The target is a glyoxalase/fosfomycin resistance/dioxygenase domain-containing protein, possibly shown here as a single domain.

Target sequence: MTETFPAFDISPVPTPELNAEPPELFHGLYGMPMFVTAPTPDLAASVDFWTRGLGFFDLFSIPGGLTHLRRWAFQDVLLVYGERPAEAPALTVSFACVLSQLDPIAAACDELVPGCTTGPRRMPWNSMELEIRTPENTRVIMTAARPWDPDSPEAEHLRGIGIEPPSE

The binder is a 79-residue minibinder, and it begins as this design:

Starting design: QKFIIYVNEENFSPEDQKMIFFLFLQFMQENQDKFEDPEELAEEFEKFMKKQMGSDADVEAEVDEDGDLHLYIKRYSHQ

The two are predicted to dock like this:
Amino acid sequence: MTETFPAFDISPVPTPELNAEPPELFHGLYGMPMFVTAPTPDLAASVDFWTRGLGFFDLFSIPGGLTHLRRWAFQDVLLVYGERPAEAPALTVSFACVLSQLDPIAAACDELVPGCTTGPRRMPWNSMELEIRTPENTRVIMTAARPWDPDSPEAEHLRGIGIEPPSE
Amino acid sequence: QKFIIYVNEENFSPEDQKMIFFLFLQFMQENQDKFEDPEELAEEFEKFMKKQMGSDADVEAEVDEDGDLHLYIKRYSHQ
């Protein structure tokens, strides 16, 4: 009998249901925050896209200077006014979402900036990923867990490397 | 509830604006759980920012109908 490591059973943060509603927005600041900072030459256009397209909420602003955005409790972004080269960004940012959010996000982003999305696509680690290029040329990945099928190639691969796939 | 900070841009560099944001973070870490009333929070934030900016700035805060805080900072510079 082959032993496997129960990686998914020991997570201190449970995976939400595939269609879970986001937690109620906390309007304050967490004690140990992390911010992703991205420069933009057009703050108003970027804020509009991140709020209406990506579903972030605007918590703090200095108009023309910077805006603090948040979604899903902990996903914080600081957009700052600044020049941006035309080349691809040096940093890709990934945000987790639930599976039911991917298609609405893709539709909202594509409506605002046609052609800005790639995917969603199924990944070998059993997620779906949506790639978005924002107006300020930030590369964003929205990643959502899929339900596990124990007979799937993804589940078989995990067992092959000694990791027990999630169970019901 | 949002926080919106208005500055006279000619006297606040991008670095100064980032400092205002970090001062806001410091204030919220120390005070966000102490006040239920948005007006009391606004008064305390105004007092905090006046202390930080010193005598060469005017600072006023107000709370709008939606509960959002508006803080106005006007800094006077030497020519």

The starting design sits on the target in two parts. Its first strand runs beside a target strand, where the backbone of binder Phe3 and Ile5 hydrogen-bonds with target Leu59 and Ser61. Its first helix covers a mostly hydrophobic patch: binder Phe21 reaches target Phe35, Phe60, Leu66, His68 and Leu78, while binder Leu25 rests on target Leu29 and Phe35. At the edges, the backbone of binder Gln1 hydrogen-bonds to target His27, and the side chain of binder Gln32 hydrogen-bonds to the backbone of target Leu29.

Structures and outcomes alike come from computation; no experiment has yet checked any of them. Each mutant below is compared with the parent, meaning the best design so far, and replaces it only if predicted to bind better.

## Mutant 1: Ile4Leu/Ile5Asn

Problem: Should Ile4Leu/Ile5Asn go into the affinity-maturation round?

Solution: No; it is predicted to undermine binding badly, so the starting design remains the parent. There, binder Ile4 touches target Pro63, and Ile5 packs on target Phe60 and Ile62 while its backbone pairs with Ser61. The mutant has no reliable modelled placement, so its own contacts can't be read. A likely factor is polar Asn5 facing a hydrophobic surface, though the two edits aren't separated.

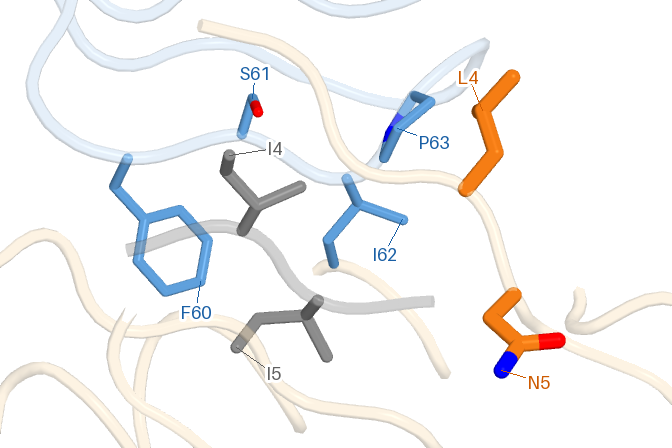
Ile4Leu and Ile5Asn, laid onto the parent's pose, with the old side chains in gray, the new ones in orange and target Phe60, Ser61, Ile62 and Pro63 in blue. Here and below, any dashes link polar atoms that lie close in one sampled model; the text goes by what most predictions agree on, which may be fewer bonds.

## Mutant 2: Gln1Leu/Phe3Leu

Problem: Answer with up, down or flat: how does Gln1Leu/Phe3Leu affect predicted binding?

Solution: Down, by a large margin, and the parent stays. In the parent, the backbone of binder Gln1 bonds to target His27, while Phe3 pairs with Leu59 and Ser61 and lays its ring on Phe60. Again the model offers no trustworthy pose for the mutant. Losing the aromatic ring at position 3 may contribute, but the contacts can't confirm it.

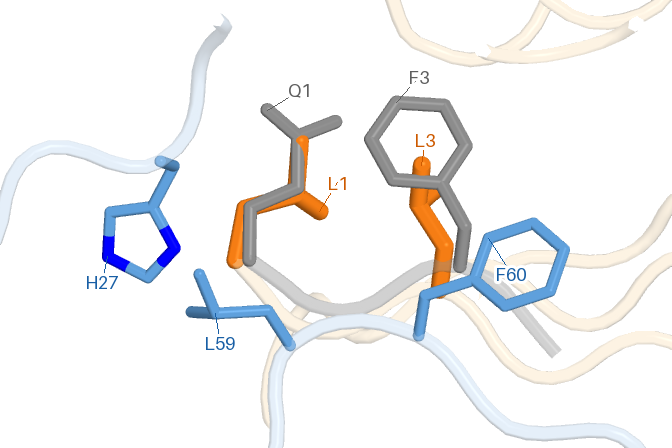
Gln1Leu and Phe3Leu beside target His27, Leu59 and Phe60.

## Mutant 3: Glu9Arg/Met28Leu

Problem: Explain how Glu9Arg/Met28Leu changes binding to the target.

Solution: It is predicted to erode binding, and the parent is kept. Yet the local contacts look richer. Binder Glu9 only grazes target Pro63 and Gly64, whereas Arg9 packs on Gly64 and its side chain hydrogen-bonds to that residue's backbone. Binder Leu28 also settles on target Gly28, which Met28 merely skims. The contacts don't explain the drop; more of them need not mean a better mutant.

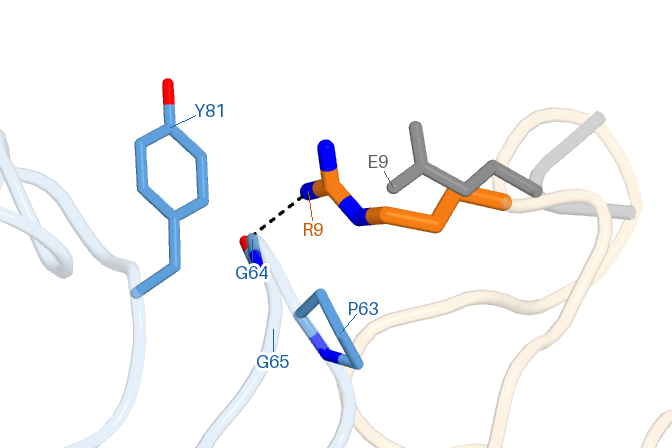
Glu9Arg near target Pro63, Gly64, Gly65 and Tyr81.

## Mutant 4: Ile5Val/Gln17Phe

Problem: Claim: the Ile5Val/Gln17Phe mutant and the parent bind the target about equally. True or false?

Solution: False; the mutant is predicted to bind better, and it becomes the parent. Binder Val5 keeps everything Ile5 had: packing on target Phe60 and Ile62, and the backbone pairing with Ser61. On the helix, Gln17 touches only Ile62, while Phe17 spreads over Ile62, Gly65 and Leu66. Binder Val7 also gains contact with Ile62. The larger hydrophobic side chain at 17 probably suits this greasy area better, though the edits came together.

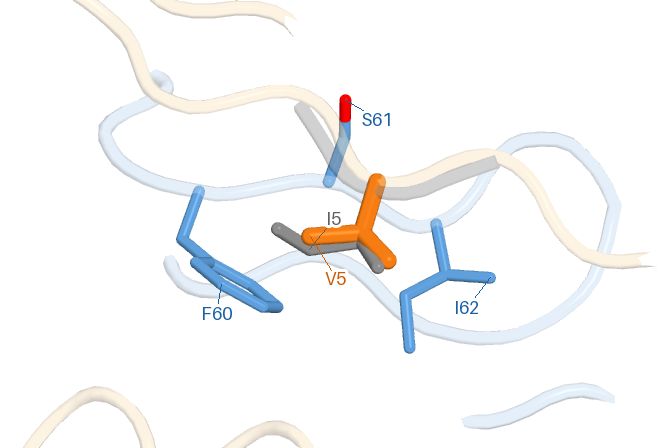
Ile5Val near target Phe60, Ser61 and Ile62.

## Mutant 5: Tyr6Asn/Phe21Gly

Problem: Does Tyr6Asn/Phe21Gly enhance binding of the binder to the target?

Solution: No, it is predicted to reduce binding, and the parent stays. Binder Phe21 spans target Phe35, Phe60, Leu66, His68 and Leu78; Gly21 only brushes Phe60. Asn6 likewise has just a marginal touch on Pro63, where Tyr6 packed. Along the strand, Gln1 loses its bond to His27 and Phe3 its pairing with Leu59. Glycine, having no side chain, probably leaves a hydrophobic space unfilled.

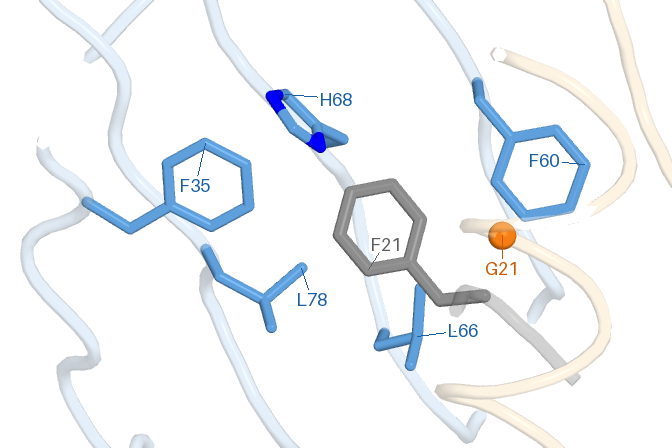
Phe21Gly amid target Phe35, Phe60, Leu66, His68 and Leu78.

## Mutant 6: Phe17Tyr/Phe21Val

Problem: Should Phe17Tyr/Phe21Val go into the affinity-maturation round?

Solution: No; a large loss of binding is predicted, and the parent holds. Binder Tyr17 keeps the Phe17 contacts with target Ile62, Gly65 and Leu66. Val21 retains Phe60 and Leu66 but gives up Phe35, His68 and Leu78. Binder Phe3 also shifts from Phe60 to His27. Lost hydrophobic coverage at 21 is a plausible cause, but size alone can't be the whole story, since the mutant with Gly21 falls less.

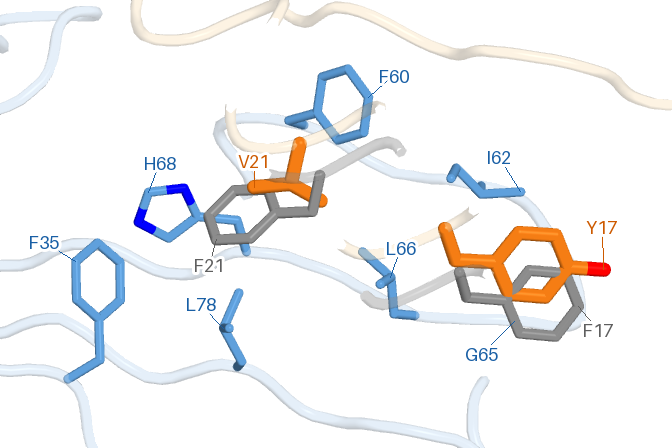
Phe17Tyr and Phe21Val near target Phe35, Phe60, Ile62, Gly65, Leu66, His68 and Leu78.

## Mutant 7: Tyr6Glu/Phe22Met

Problem: Up, down or flat: what does Tyr6Glu/Phe22Met do to predicted binding?

Solution: Flat, so the parent is unchanged. Binder Tyr6 packs on target Pro63, while Glu6 scarcely meets it. Position 22 has no steady target contact with either Phe or Met. The contact at position 6 seems to matter little, perhaps because it lies at the margin.

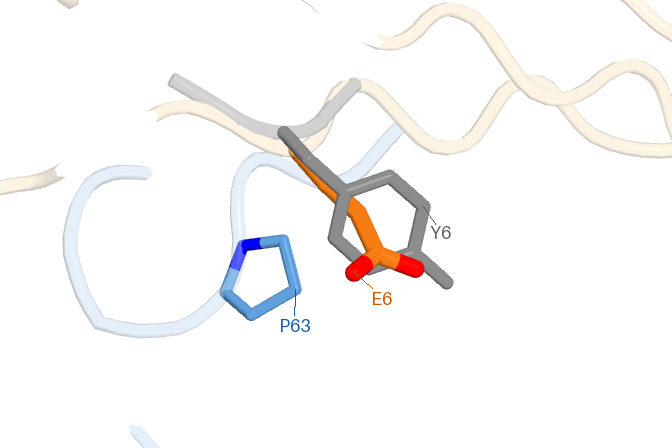
Tyr6Glu beside target Pro63.

## Mutant 8: Glu9Gln/Leu25Phe

Problem: Explain what Glu9Gln/Leu25Phe does to binding.

Solution: It is predicted to boost binding, and this mutant becomes the parent. Binder Glu9 has no steady contact, but Gln9 packs on target Gly64 and its side chain hydrogen-bonds to the backbone of Pro63. Phe25 keeps the Leu25 contacts with Leu29 and Phe35 and adds Pro33. Nearby, binder Phe24 and Met28 both gain Leu29, and Lys18 gains Val80. A broader aromatic side chain at 25 plausibly helps, but Gln9 may share the credit.

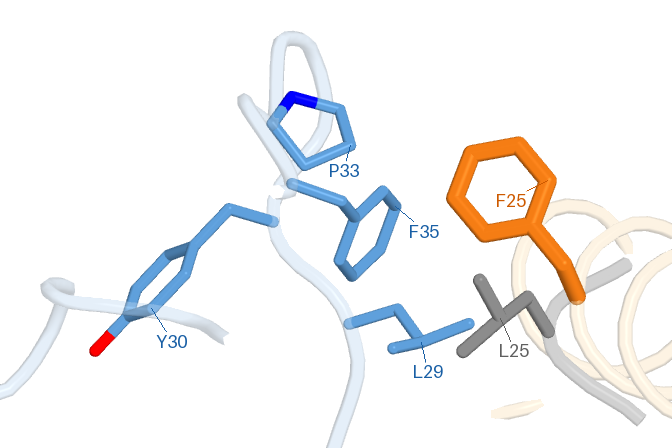
Leu25Phe near target Leu29, Tyr30, Pro33 and Phe35.

## Mutant 9: Phe17Glu/Phe24Ala

Problem: Claim: Phe17Glu/Phe24Ala binds the target about as well as the parent. True or false?

Solution: False; the mutant is predicted to bind far worse, and the parent stays. Binder Glu17 keeps target Ile62 but loses Gly65, and Ala24 keeps Phe60 but loses Leu29. Other helix contacts go too, including Phe25 with Pro33 and Met28 with Leu29. A negative charge against a hydrophobic surface is a likely penalty, alongside the smaller side chain at 24.

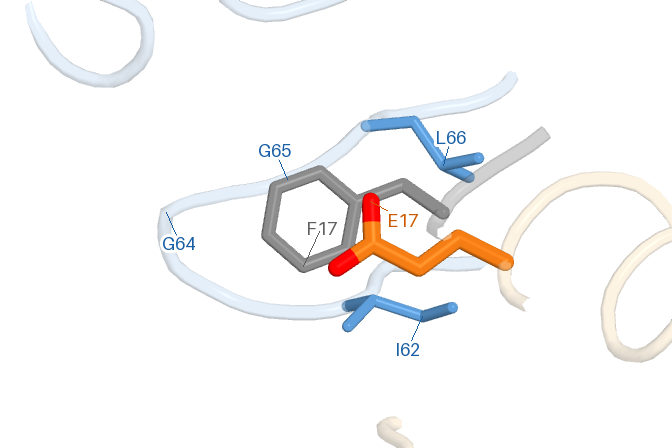
Phe17Glu near target Ile62, Gly64, Gly65 and Leu66.

## Mutant 10: Gln29Val/Gln32Leu

Problem: Does Gln29Val/Gln32Leu enhance binding to the target?

Solution: No, binding is predicted to weaken, and the parent is retained. The side chain of binder Gln32 hydrogen-bonds to the backbone of target Leu29; Leu32 has no steady contact. Gln29 has only marginal touches, and Val29 doesn't improve on them. The bond from Gln1 to His27 also disappears. The likeliest reason is that leucine's side chain can't replace the lost hydrogen bond.

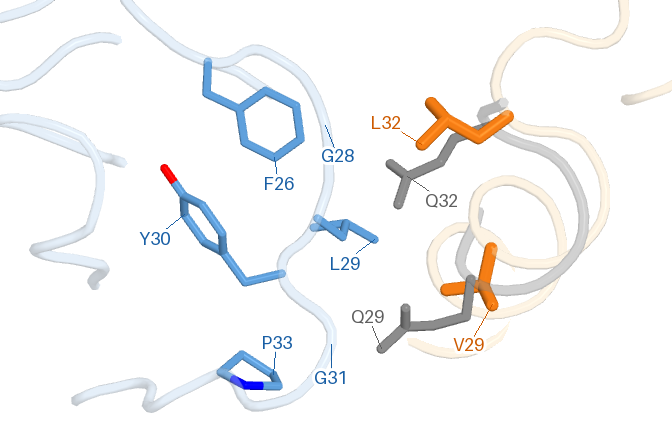
Gln29Val and Gln32Leu near target Phe26, Gly28, Leu29, Tyr30, Gly31 and Pro33.

## Mutant 11: Gln1Met/Gln29His

Problem: Is Gln1Met/Gln29His one for the affinity-maturation round?

Solution: No; it is predicted to weaken binding, so the parent remains. Binder Gln1 bonds to target His27 through its backbone, while Met1 only grazes that residue. His29 has no steady contact, where Gln29 at least brushed Leu29, Tyr30 and Gly31. The lost bond may matter, but because it came from the backbone, the side-chain swap alone doesn't explain why it goes.

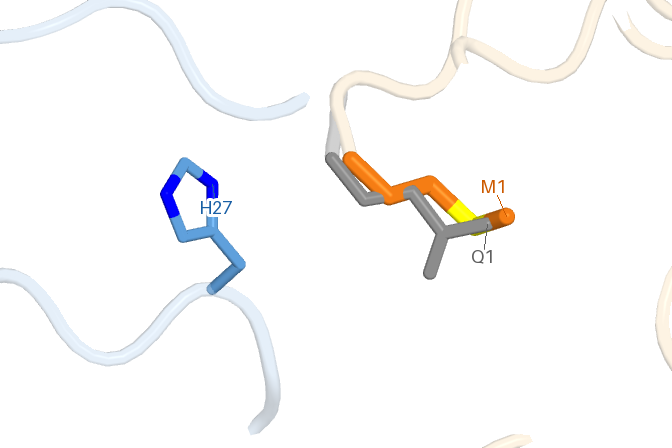
Gln1Met beside target His27.

## Mutant 12: Tyr6Pro/Gln29Ile

Problem: Answer with up, down or flat: where does Tyr6Pro/Gln29Ile take predicted binding?

Solution: Up, and the mutant becomes the parent. Binder Pro6 makes only slight contact with target Pro63, less than Tyr6 did. Ile29, however, packs on Leu29, which Gln29 barely reached. Hydrophobic meeting hydrophobic is the probable gain, though Pro6 can't be ruled out as a contributor.

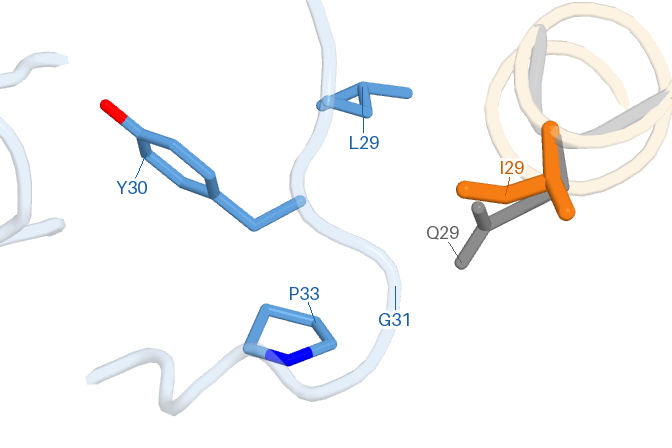
Gln29Ile near target Leu29, Tyr30, Gly31 and Pro33.

## Mutant 13: Gln1Ile/Phe3His

Problem: Explain briefly how Gln1Ile/Phe3His changes binding.

Solution: It is predicted to erode binding severely, and the parent stands. Binder Ile1 swaps the bond to target His27 for packing on Phe60. His3 bonds to and packs on Ser61, but loses Phe3's pairing with Leu59 and its contact with Phe60. Between them, Lys2 loses its salt bridge with Asp58. The more polar ring at 3 probably suits Phe60 less well.

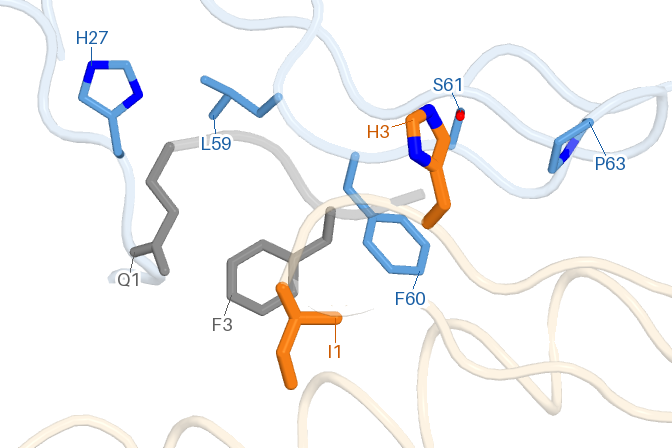
Gln1Ile and Phe3His near target His27, Leu59, Phe60, Ser61 and Pro63.

## Mutant 14: Phe17Glu/Phe25Leu

Problem: Claim: Phe17Glu/Phe25Leu and the parent are about equal binders. True or false?

Solution: False; the mutant is predicted to be a much weaker binder, and the parent is kept. Binder Glu17 holds only target Ile62, without Gly65 or Leu66. Leu25 keeps Leu29 and Phe35 but drops Pro33, and both Phe24 and Met28 lose Leu29. Charge at 17 is again a reasonable suspect, with the smaller Leu25 possibly adding to the loss.

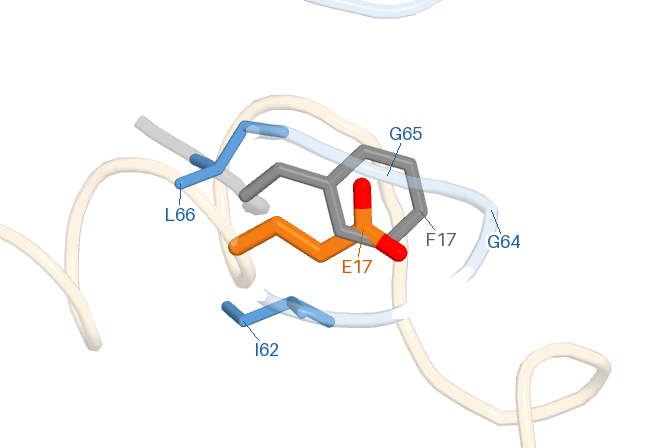
Phe17Glu near target Ile62, Gly64, Gly65 and Leu66.

## Mutant 15: Phe3Arg/Phe25Leu

Problem: Does Phe3Arg/Phe25Leu enhance binding of the binder?

Solution: No, it is predicted to reduce binding greatly, and the parent stays. Binder Arg3 just skims target Asp58 and Ser61, losing the backbone pairing and the packing on Phe60. Leu25 again gives up Pro33. Neighbors loosen as well: Ile4 leaves Pro63 and Gln9 leaves Gly64. A charged side chain is probably a poor substitute for Phe3 beside Phe60.

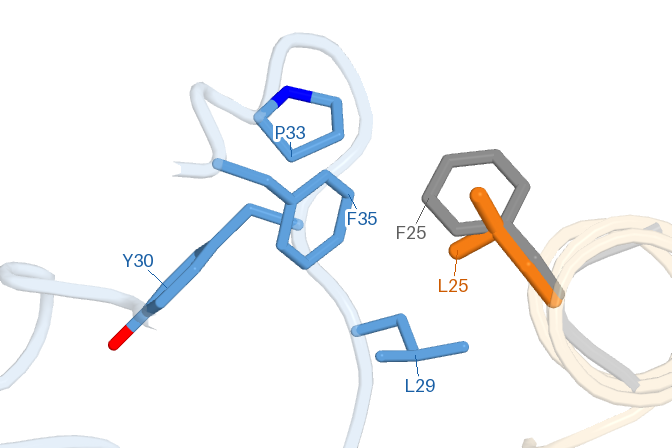
Phe25Leu near target Leu29, Tyr30, Pro33 and Phe35.

## Mutant 16: Pro14Leu/Phe24Ile

Problem: Should Pro14Leu/Phe24Ile go forward into affinity maturation?

Solution: No; a large loss is predicted, and the parent remains. Binder Leu14 gains packing on target Pro39 and Val80, where Pro14 made only faint contact. But Ile24 keeps Phe60 and loses Leu29, while at the strand Gln1 loses His27 and Lys2 its salt bridge with Asp58. Losing that charge pairing may contribute; the contacts don't show which edit is responsible.

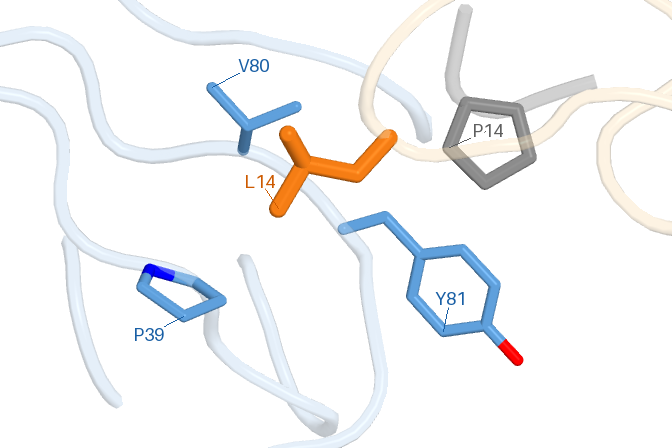
Pro14Leu near target Pro39, Val80 and Tyr81.

## Mutant 17: Phe3Leu/Ile4Val

Problem: Up, down or flat: how does Phe3Leu/Ile4Val affect predicted binding?

Solution: Down, and by a lot, so the parent is kept. Binder Leu3 still packs on target Phe60 and pairs with Ser61, but its pairing with Leu59 is gone. Val4 only lightly touches Ser61 and Pro63, where Ile4 packed on Pro63. Two smaller side chains probably cover the surface less well, though their shares can't be separated.

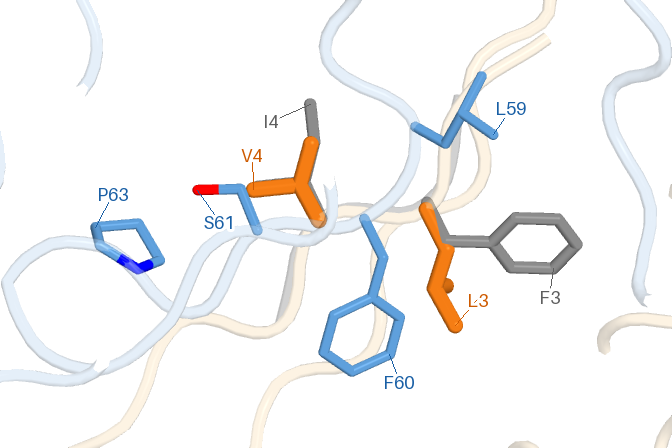
Phe3Leu and Ile4Val near target Leu59, Phe60, Ser61 and Pro63.

## What this target wants from a binder

The best design overall is the Tyr6Pro/Gln29Ile mutant, which also carries Ile5Val, Gln17Phe, Glu9Gln and Leu25Phe. It is predicted to bind far better than the starting design.

Final design: QKFIVPVNQENFSPEDFKMIFFLFFQFMIENQDKFEDPEELAEEFEKFMKKQMGSDADVEAEVDEDGDLHLYIKRYSHQ

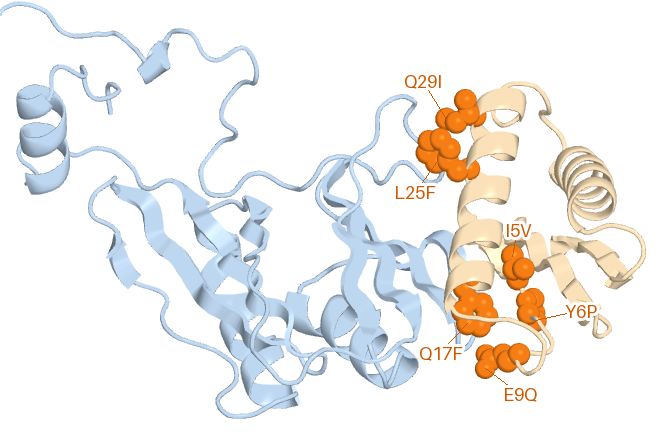
The whole final complex, with the target in pale blue, the binder in pale orange and the side chains that differ from the start as orange spheres.

The predictions favor a binder strand that pairs with target Leu59 and Ser61, and a helix that offers large hydrophobic side chains to the patch beside it. On the strand, Phe3 looks important: Leu, His and Arg there all accompany large losses, each alongside another edit. Position 5 accepts Val, while Asn appears in a mutant that fares far worse. Gln1 is best left alone, since every mutant that changes it falls.

On the helix, the predictions favor Phe at 17, 21, 24 and 25. Glu17 appears in two steep declines, so charge there is best avoided; Tyr17 remains unresolved because it came with Val21. Position 29 favors Ile, whereas Val and His come with losses. Gln32 is worth keeping for its side-chain hydrogen bond to the backbone of Leu29. At the margin, Gln9 goes with a gain and Arg9 with a loss, despite its own hydrogen bond. Position 6 seems more forgiving: Glu is neutral and Pro accompanies a gain, while Asn's loss came with Phe21Gly. Since the edits came in pairs, single-edit tests would be needed to settle each share.